Scientist: An aspartate stands out at this site, an acidic side chain on a helix beside a patch of leucines. What protein does it belong to?

Colleague: The target is a DUF937 domain-containing protein from Hyphomicrobiales, possibly just one domain of it. The structures are models, and every effect on binding comes from a calculation rather than an experiment.

Scientist: Here is the target sequence: MGILDGLLGNVLSALKGQGSSPEALGETLNKALANTQFGSLDGVLSQLQSSGLGTQVASWLGQGDNLPISADELRSALGNEQLQKLGTQLGIPMDQVGELLAKVLPPTVDKLSPDGMLKPPIGPTPG

And here is the starting binder, a nanobody: QVQLQESGGGLVQAGGSLRLSCAASGSPGIILRMDWDRQAPGKQRELVATIDNAGSTDYADSVKGRFTISRDNAKNTVYLQMNSLKPEDTAVYYCNAGVHYLLRGSYYYWGQGTQVTVSS

The two are predicted to dock like this:
């Protein structure tokens, strides 16, 4: 559908125009999320994990292919009120926020993820 | 900052069971893995069990088949079910978390520990 693709393209271009790096995109999204319950991309991912979407989040943070996430899954996990707040900050209708996040979250998280599994040090309790 | 709170420790007879809990709270990052370590008196701290964000687990040889780690993502809590306990399992058990913040990097957090004492 051209009208939805056009709006998402405009938002993605604006987000990319602020630096074109995953870090710059992440910072822009964090600023928009600051007025939501989640506060940041980290908070969004934590909510997705708590809502039964942990497998998808793990795939984005791990090695291998990213599992997709749908706009409906995002609406269900994040809630319409919070998506409305995010949409206001991004200047797009609430019903398009889910589509935006579905497209940008997997690759953005993947590029901002660590290289591998963390292994905590073995030894005395740090204090 | 993430805070880890262990609970469920105590005194138990050999052959008994305990379930440890570790609840994570505070400013959430993405919890990539959670571990249970233990330290017995006069011994070095050792890894007991680990679970990652995909649900994959691993265990020290000394506890395989007796201990089970699990995670409840809805509660941000990890559990250690300890069955067939032996006096050698007596230790302070520590919960640890590796947490990633997408724009700030990765950090480790440790709990304060909970005492498990297994009497013969």

Where do they meet, numbering each chain sequentially rather than by an antibody scheme?

Colleague: That aspartate is the target's D42. The binder's CDR1 and CDR3 cover it and the neighboring L41, L45, L61 and L112, while CDR3 also follows a target loop through L118 and K119. Each variant is compared with the parent, the best design so far.

Scientist: Take N53Y in the binder's CDR2, where the asparagine rests against target A58. What happens?

Colleague: The edit is predicted to be tolerated, without a gain, so the parent stays. Tyrosine also rests on A58, and binder S106 loses target L118. The ring apparently finds nothing extra to grip.

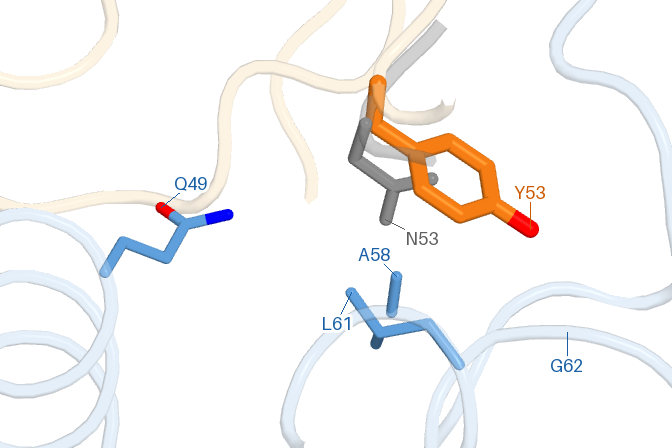
N53Y near target Q49, A58 and L61, with the old side chain gray, the new one orange and target residues blue. Here and below, any dashes link polar atoms that lie close in one sampled model; the description keeps to bonds found in a majority of the models.

Scientist: What about G29A in CDR1, with L103W and Y108N in CDR3? G29 grazes target D42 and S46, and L103 meets G26, E27 and L112. Y108 lies along L118 to P121, hydrogen-bonding to the K119 backbone.

Colleague: The modelled interface improves, and this becomes the parent. W103 keeps the leucine's partners and adds target N30 and L41, while A29 and N108 make only faint contact. The broad indole may cover enough helix surface to offset the lost tyrosine contacts, though no edit is isolated.

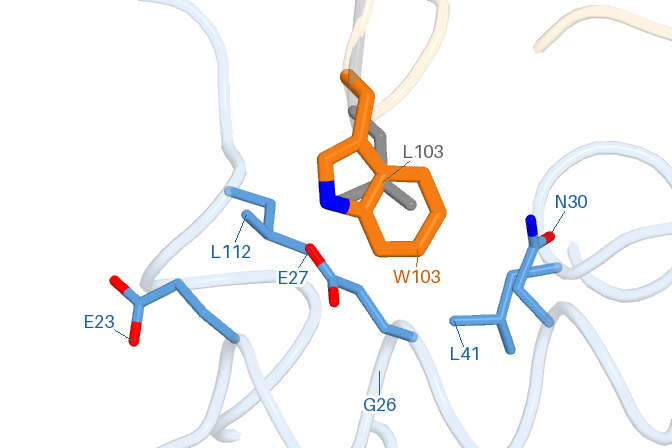
L103W among target G26, E27, N30, L41 and L112.

Scientist: Suppose I31R in CDR1 comes with V99L in CDR3. The I31 backbone hydrogen-bonds to target Q49, and V99 skims L118.

Colleague: That pair is predicted to be severely damaging, and no reliable binding arrangement emerges. Both edits remove beta-branched side chains, which might alter the loops' shapes, but the contacts don't explain the result.

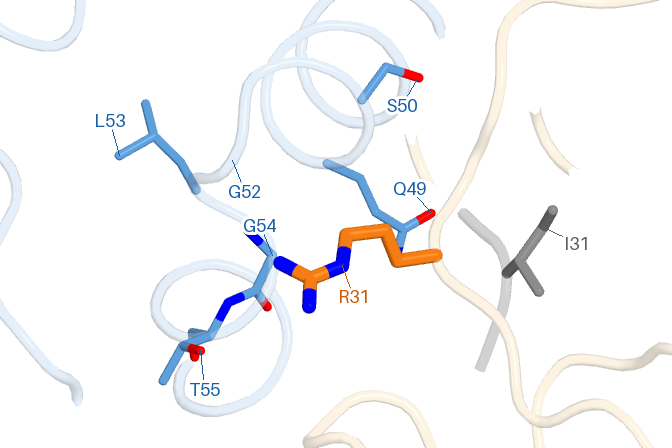
I31R, overlaid on the parent's pose, near target Q49, S50 and G54.

Scientist: And Y101S alone? That CDR3 tyrosine leans on target D42.

Colleague: The variant scores far below the parent, and its placement becomes uncertain. Serine keeps a hydroxyl but lacks the ring's reach and surface, which probably matter beside D42.

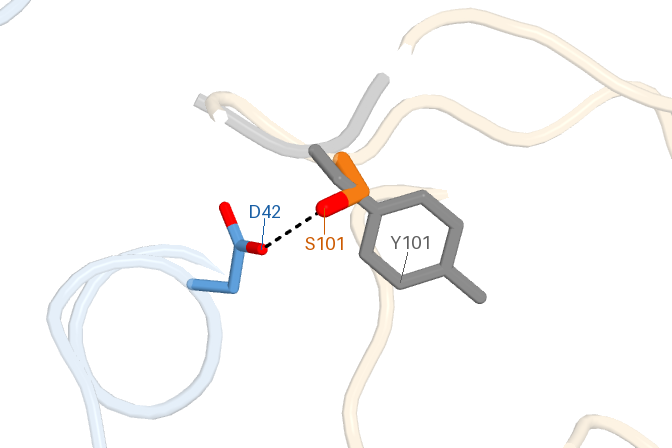
Y101S beside target D42.

Scientist: How do N53L, H100Y and W103S fare together? N53 touches target A58, H100 in CDR3 touches P114, and W103 spans G26, E27, N30, L41 and L112.

Colleague: They are computed to be unfavorable. L53 adds target Q49 and G54, and Y100 adds L61 and S113, but S103 trades the tryptophan's packing for a hydrogen bond to D42. Binder L32 also moves from L118 to M117. Losing the indole plausibly outweighs the gains, although the edits can't be separated.

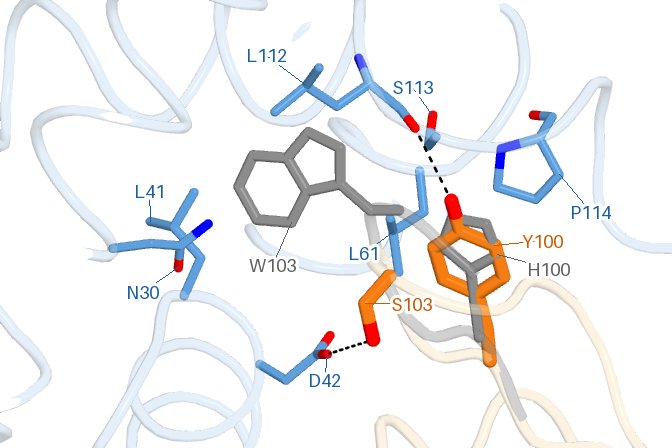
H100Y and W103S with target N30, L41, D42, L61, L112, S113 and P114.

Scientist: What does Y101G do, replacing the same tyrosine over target D42?

Colleague: The modelled interface deteriorates sharply, leaving no dependable pose. Glycine and serine both remove the ring, which suggests that this position needs bulk, either to cover D42 or to brace CDR3.

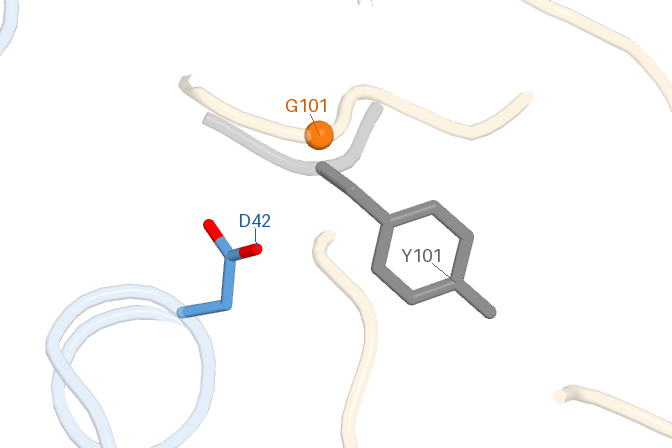
Y101G next to target D42.

Scientist: Consider R33F in CDR1, with Y101D and S106A in CDR3. R33 brushes target M117, L118 and K119, Y101 covers D42, and S106 sits against L118.

Colleague: This variant is predicted to bind much worse, with no convincing complex. Losing the tyrosine could suffice, given the earlier edits there, and aspartate might also repel D42. That leaves R33F and S106A hard to judge.

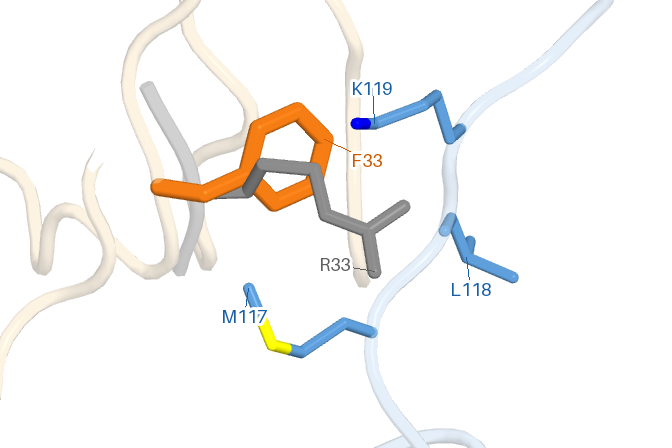
R33F near target M117, L118 and K119.

Scientist: What of I31G and L32D in CDR1, plus L102I in CDR3? I31 bonds to target Q49 through its backbone, and L32 contacts L61 and L118. L102 nestles among L41, D42, L45 and L112, with a backbone hydrogen bond to D42.

Colleague: The combination is computed to be strongly unfavorable, and the binder finds no well-defined position. Aspartate would put a charge against leucines, glycine could loosen CDR1, and isoleucine branches differently in a close-fitting spot. Any of these might be responsible.

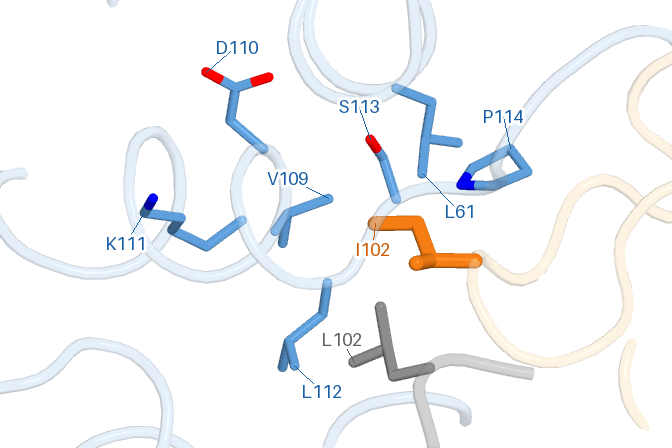
L102I, superimposed on the parent's pose, with target L61, V109, L112 and S113.

Scientist: Now A29Q, with G98R and N108K in CDR3. The old residues make only light contact: A29 with target S46 and Q49, G98 with L118, and N108 with P120.

Colleague: It scores below the parent. Q29 makes a backbone hydrogen bond to S46 and R98 lies against L118, while K108 has no lasting partner. The binder shifts, separating its I30 from target L61 and its L32 from L118. Those hydrophobic contacts may be worth more than the new ones.

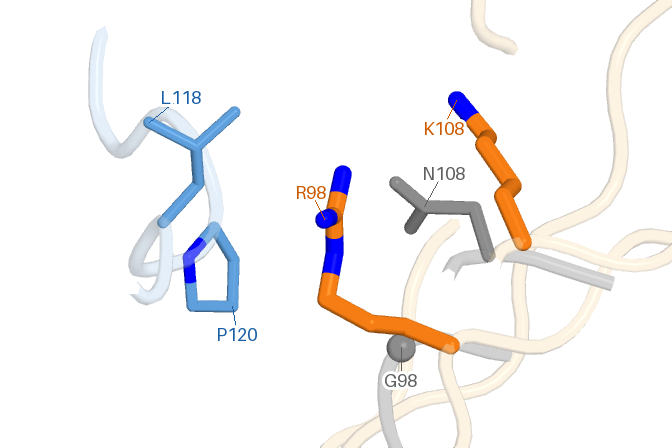
N108K and G98R near target L118 and P120.

Scientist: What comes of I30F? This CDR1 isoleucine contacts target L45 and L61.

Colleague: The modelled interface improves greatly, and the variant is the new parent. F30 lies across Q49, G54, V57, A58 and L61. Small glycine and alanine residues probably leave room on that helix for a flat ring. The pose shifts too: binder H100 gains L61 and a hydrogen bond to S113, and W103 forms a backbone-to-backbone bond with L112, although L32 leaves L118.

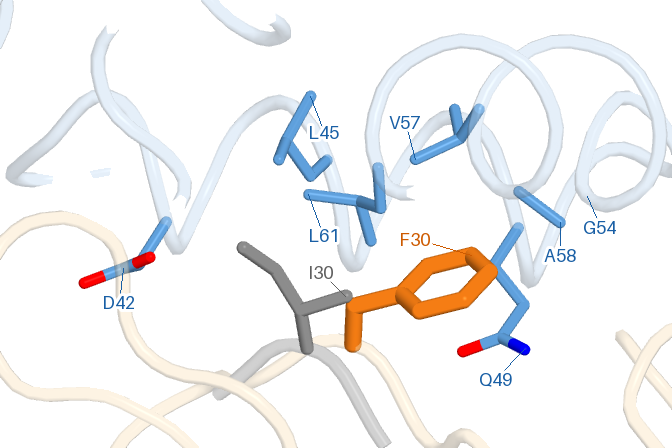
I30F with target L45, Q49, G54, V57, A58 and L61.

Scientist: And a ring through G98Y, where the glycine just grazes target L118?

Colleague: It scores level with the parent, which stays. Y98 reaches target P121 and binder L32 regains L118, but the pose moves and binder R104, S106 and Y107 lose their contacts with K119. Gains and losses seem to cancel.

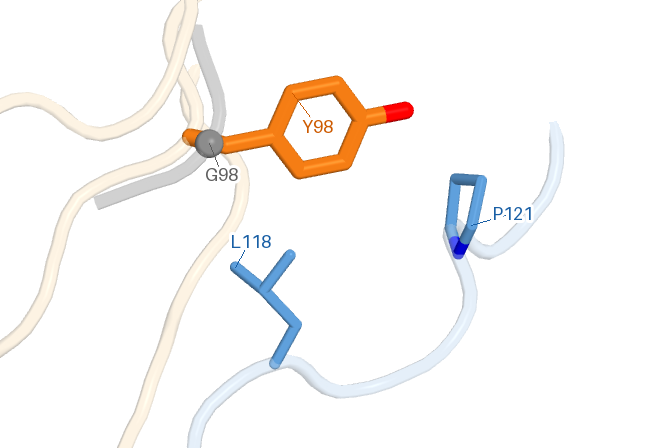
G98Y beside target L118 and P121.

Scientist: Take P28T in CDR1, with G105T and N108D in CDR3. P28 rests on target G43, and G105 skims P114. N108 now touches L118 and pairs its backbone with that of K119.

Colleague: The predicted damage is large, and no trustworthy pose remains. Proline and glycine often set a loop's shape, so replacing them may distort both loops. The new charge at 108 could also contribute.

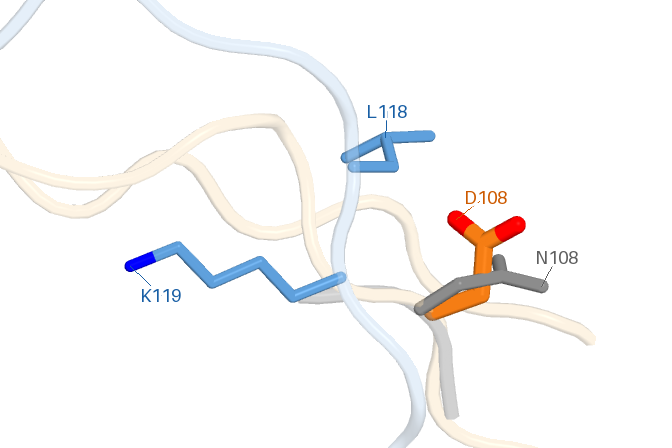
N108D, overlaid on the parent's pose, by target L118 and K119.

Scientist: How about I31V with N53R? I31 has its backbone bond to target Q49, and N53 lightly touches Q49, G54 and A58.

Colleague: Binding is predicted to be far worse, with the arrangement unresolved. Arginine might crowd the helix where F30 now sits. However, every variant altering I31 has fared badly, always alongside other edits, so even valine can't be cleared.

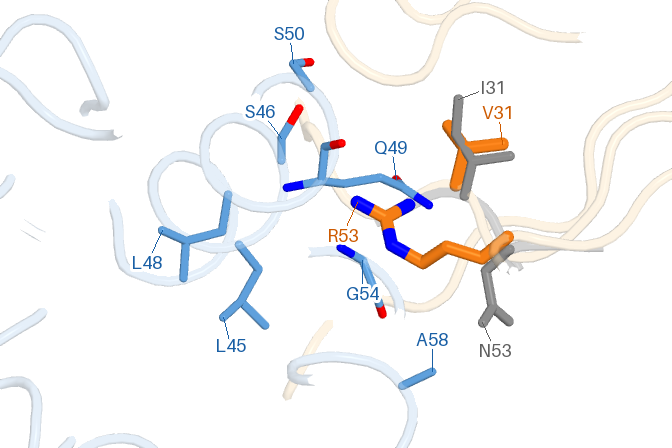
N53R and I31V, laid onto the parent's pose, near target Q49, S50, G54 and A58.

Scientist: What happens with P28L and S106N? P28 contacts target G43, while S106 touches L118 and shares a backbone-to-backbone bond with K119.

Colleague: The pair is predicted to be advantageous and is carried forward. N106 hydrogen-bonds to the backbones of target M117 and K119, while L28 only brushes D42, G43 and S46. As the pose shifts, binder A29 gains D42 and L32 recovers L118, though W103 loses E27 and R104 loses its bond to K119. An amide suits exposed loop backbone, but either edit could account for the gain.

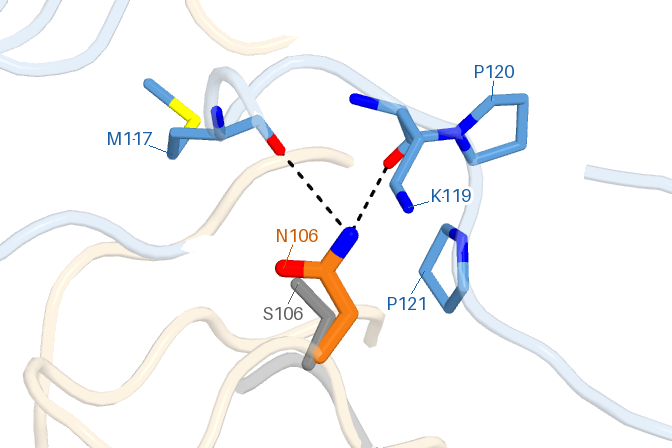
S106N with target M117, K119, P120 and P121, the old binder laid onto the new pose.

Scientist: And D52N with W103Y? D52 in CDR2 has no persistent target partner, and W103 covers G26, N30 and L112.

Colleague: The modelled interface neither improves nor deteriorates appreciably, so the parent is kept. N52 remains unengaged. Y103 keeps L112 and hydrogen-bonds to N30, while binder L102 loses L112. A smaller aromatic with a polar tip seems an adequate substitute.

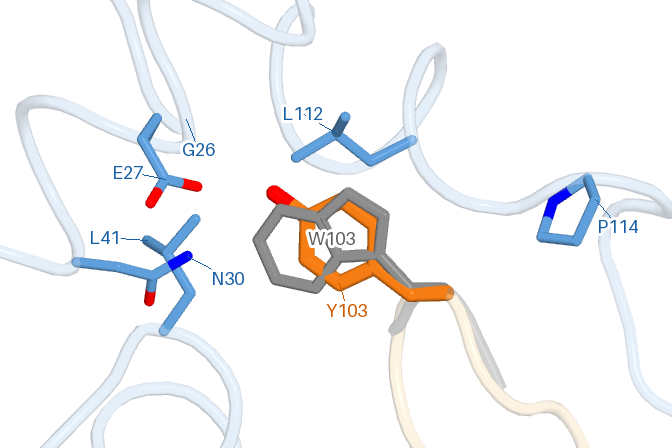
W103Y among target G26, N30, L41 and L112.

Scientist: What about L32I with N53T? L32 rests on target L118, and N53 skims Q49, A58 and L118.

Colleague: These are predicted to be tolerated, without displacing the parent. I32 switches to M117, and T53 stays faintly in touch with Q49 and A58. One hydrophobic contact apparently replaces another.

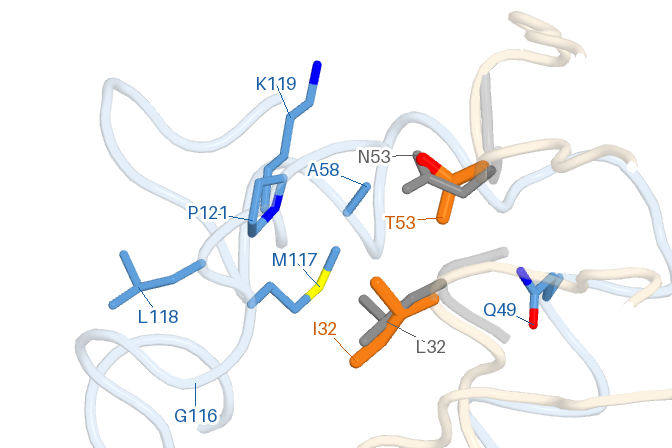
L32I and N53T near target Q49, A58, M117 and L118.

Scientist: Suppose F30I and W103L restore the starting residues, along with A54G in CDR2. F30 spans target Q49, G54, V57, A58 and L61, W103 covers G26, N30 and L112, and binder A54 makes no stable contact.

Colleague: The variant falls far below the parent and has no credible pose. Losing both rings is the likeliest reason. Still, the starting design had a defined interface without them, so A54G or the intervening edits may matter too.

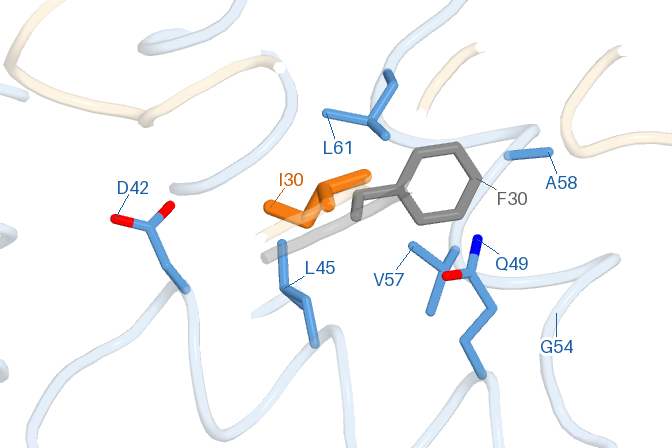
F30I with target L45, Q49, G54, V57, A58 and L61.

Scientist: And R104S? That CDR3 arginine now has no consistent contact with the target.

Colleague: The edit is computed to be neutral, and the parent stays. Serine makes no lasting contact either, so this side chain probably contributes little.

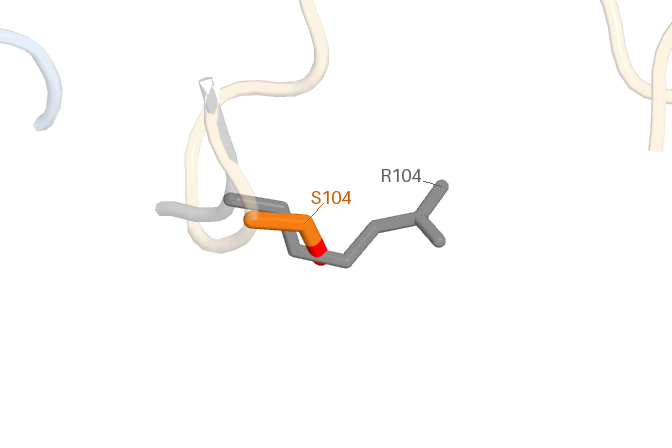
R104S, with no target residue close enough to be drawn.

Scientist: Which design comes out best overall?

Colleague: The one carrying P28L, G29A, I30F, L103W, S106N and Y108N. It is predicted to bind far better than the start, with a confidently modelled interface. Its sequence is: QVQLQESGGGLVQAGGSLRLSCAASGSLAFILRMDWDRQAPGKQRELVATIDNAGSTDYADSVKGRFTISRDNAKNTVYLQMNSLKPEDTAVYYCNAGVHYLWRGNYNYWGQGTQVTVSS

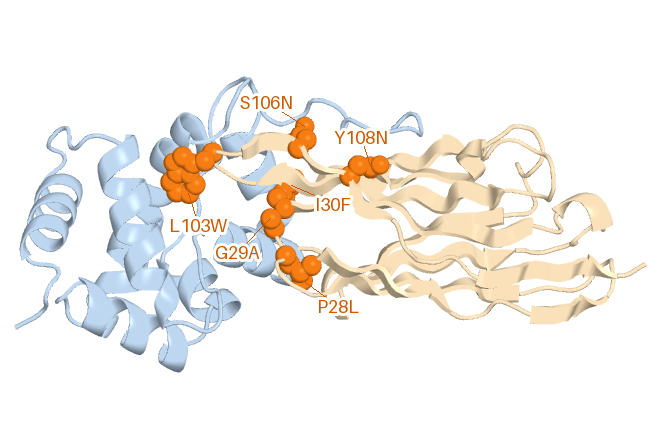
The final complex, with the target pale blue, the binder pale orange and side chains that differ from the start as orange spheres.

Scientist: So what does this target want from a binder?

Colleague: The predictions favor aromatic cover over its helices. The clearest case is binder F30, against target G54, V57, A58 and L61. They also favor tyrosine at 101 over D42, and tryptophan or tyrosine at 103 by N30 and L112. Between those, L102 sits among the target's leucines and bonds to D42 through its backbone, and H100 bridges L61 and S113.

Along the target's M117 to K119 loop, they favor leucine or isoleucine at binder position 32 and, less certainly, asparagine at 106 for backbone hydrogen bonds. Positions 52 and 104 look permissive, and 53 accepts tyrosine or threonine.

They argue most firmly against small residues at 101 and against giving up the ring at 30. Evidence from combined edits also cautions against serine at 103, aspartate at 32 and disturbing I31 or L102. Added contacts bring no predicted gain in the variants that also break the hold on L118 and L61, or on K119.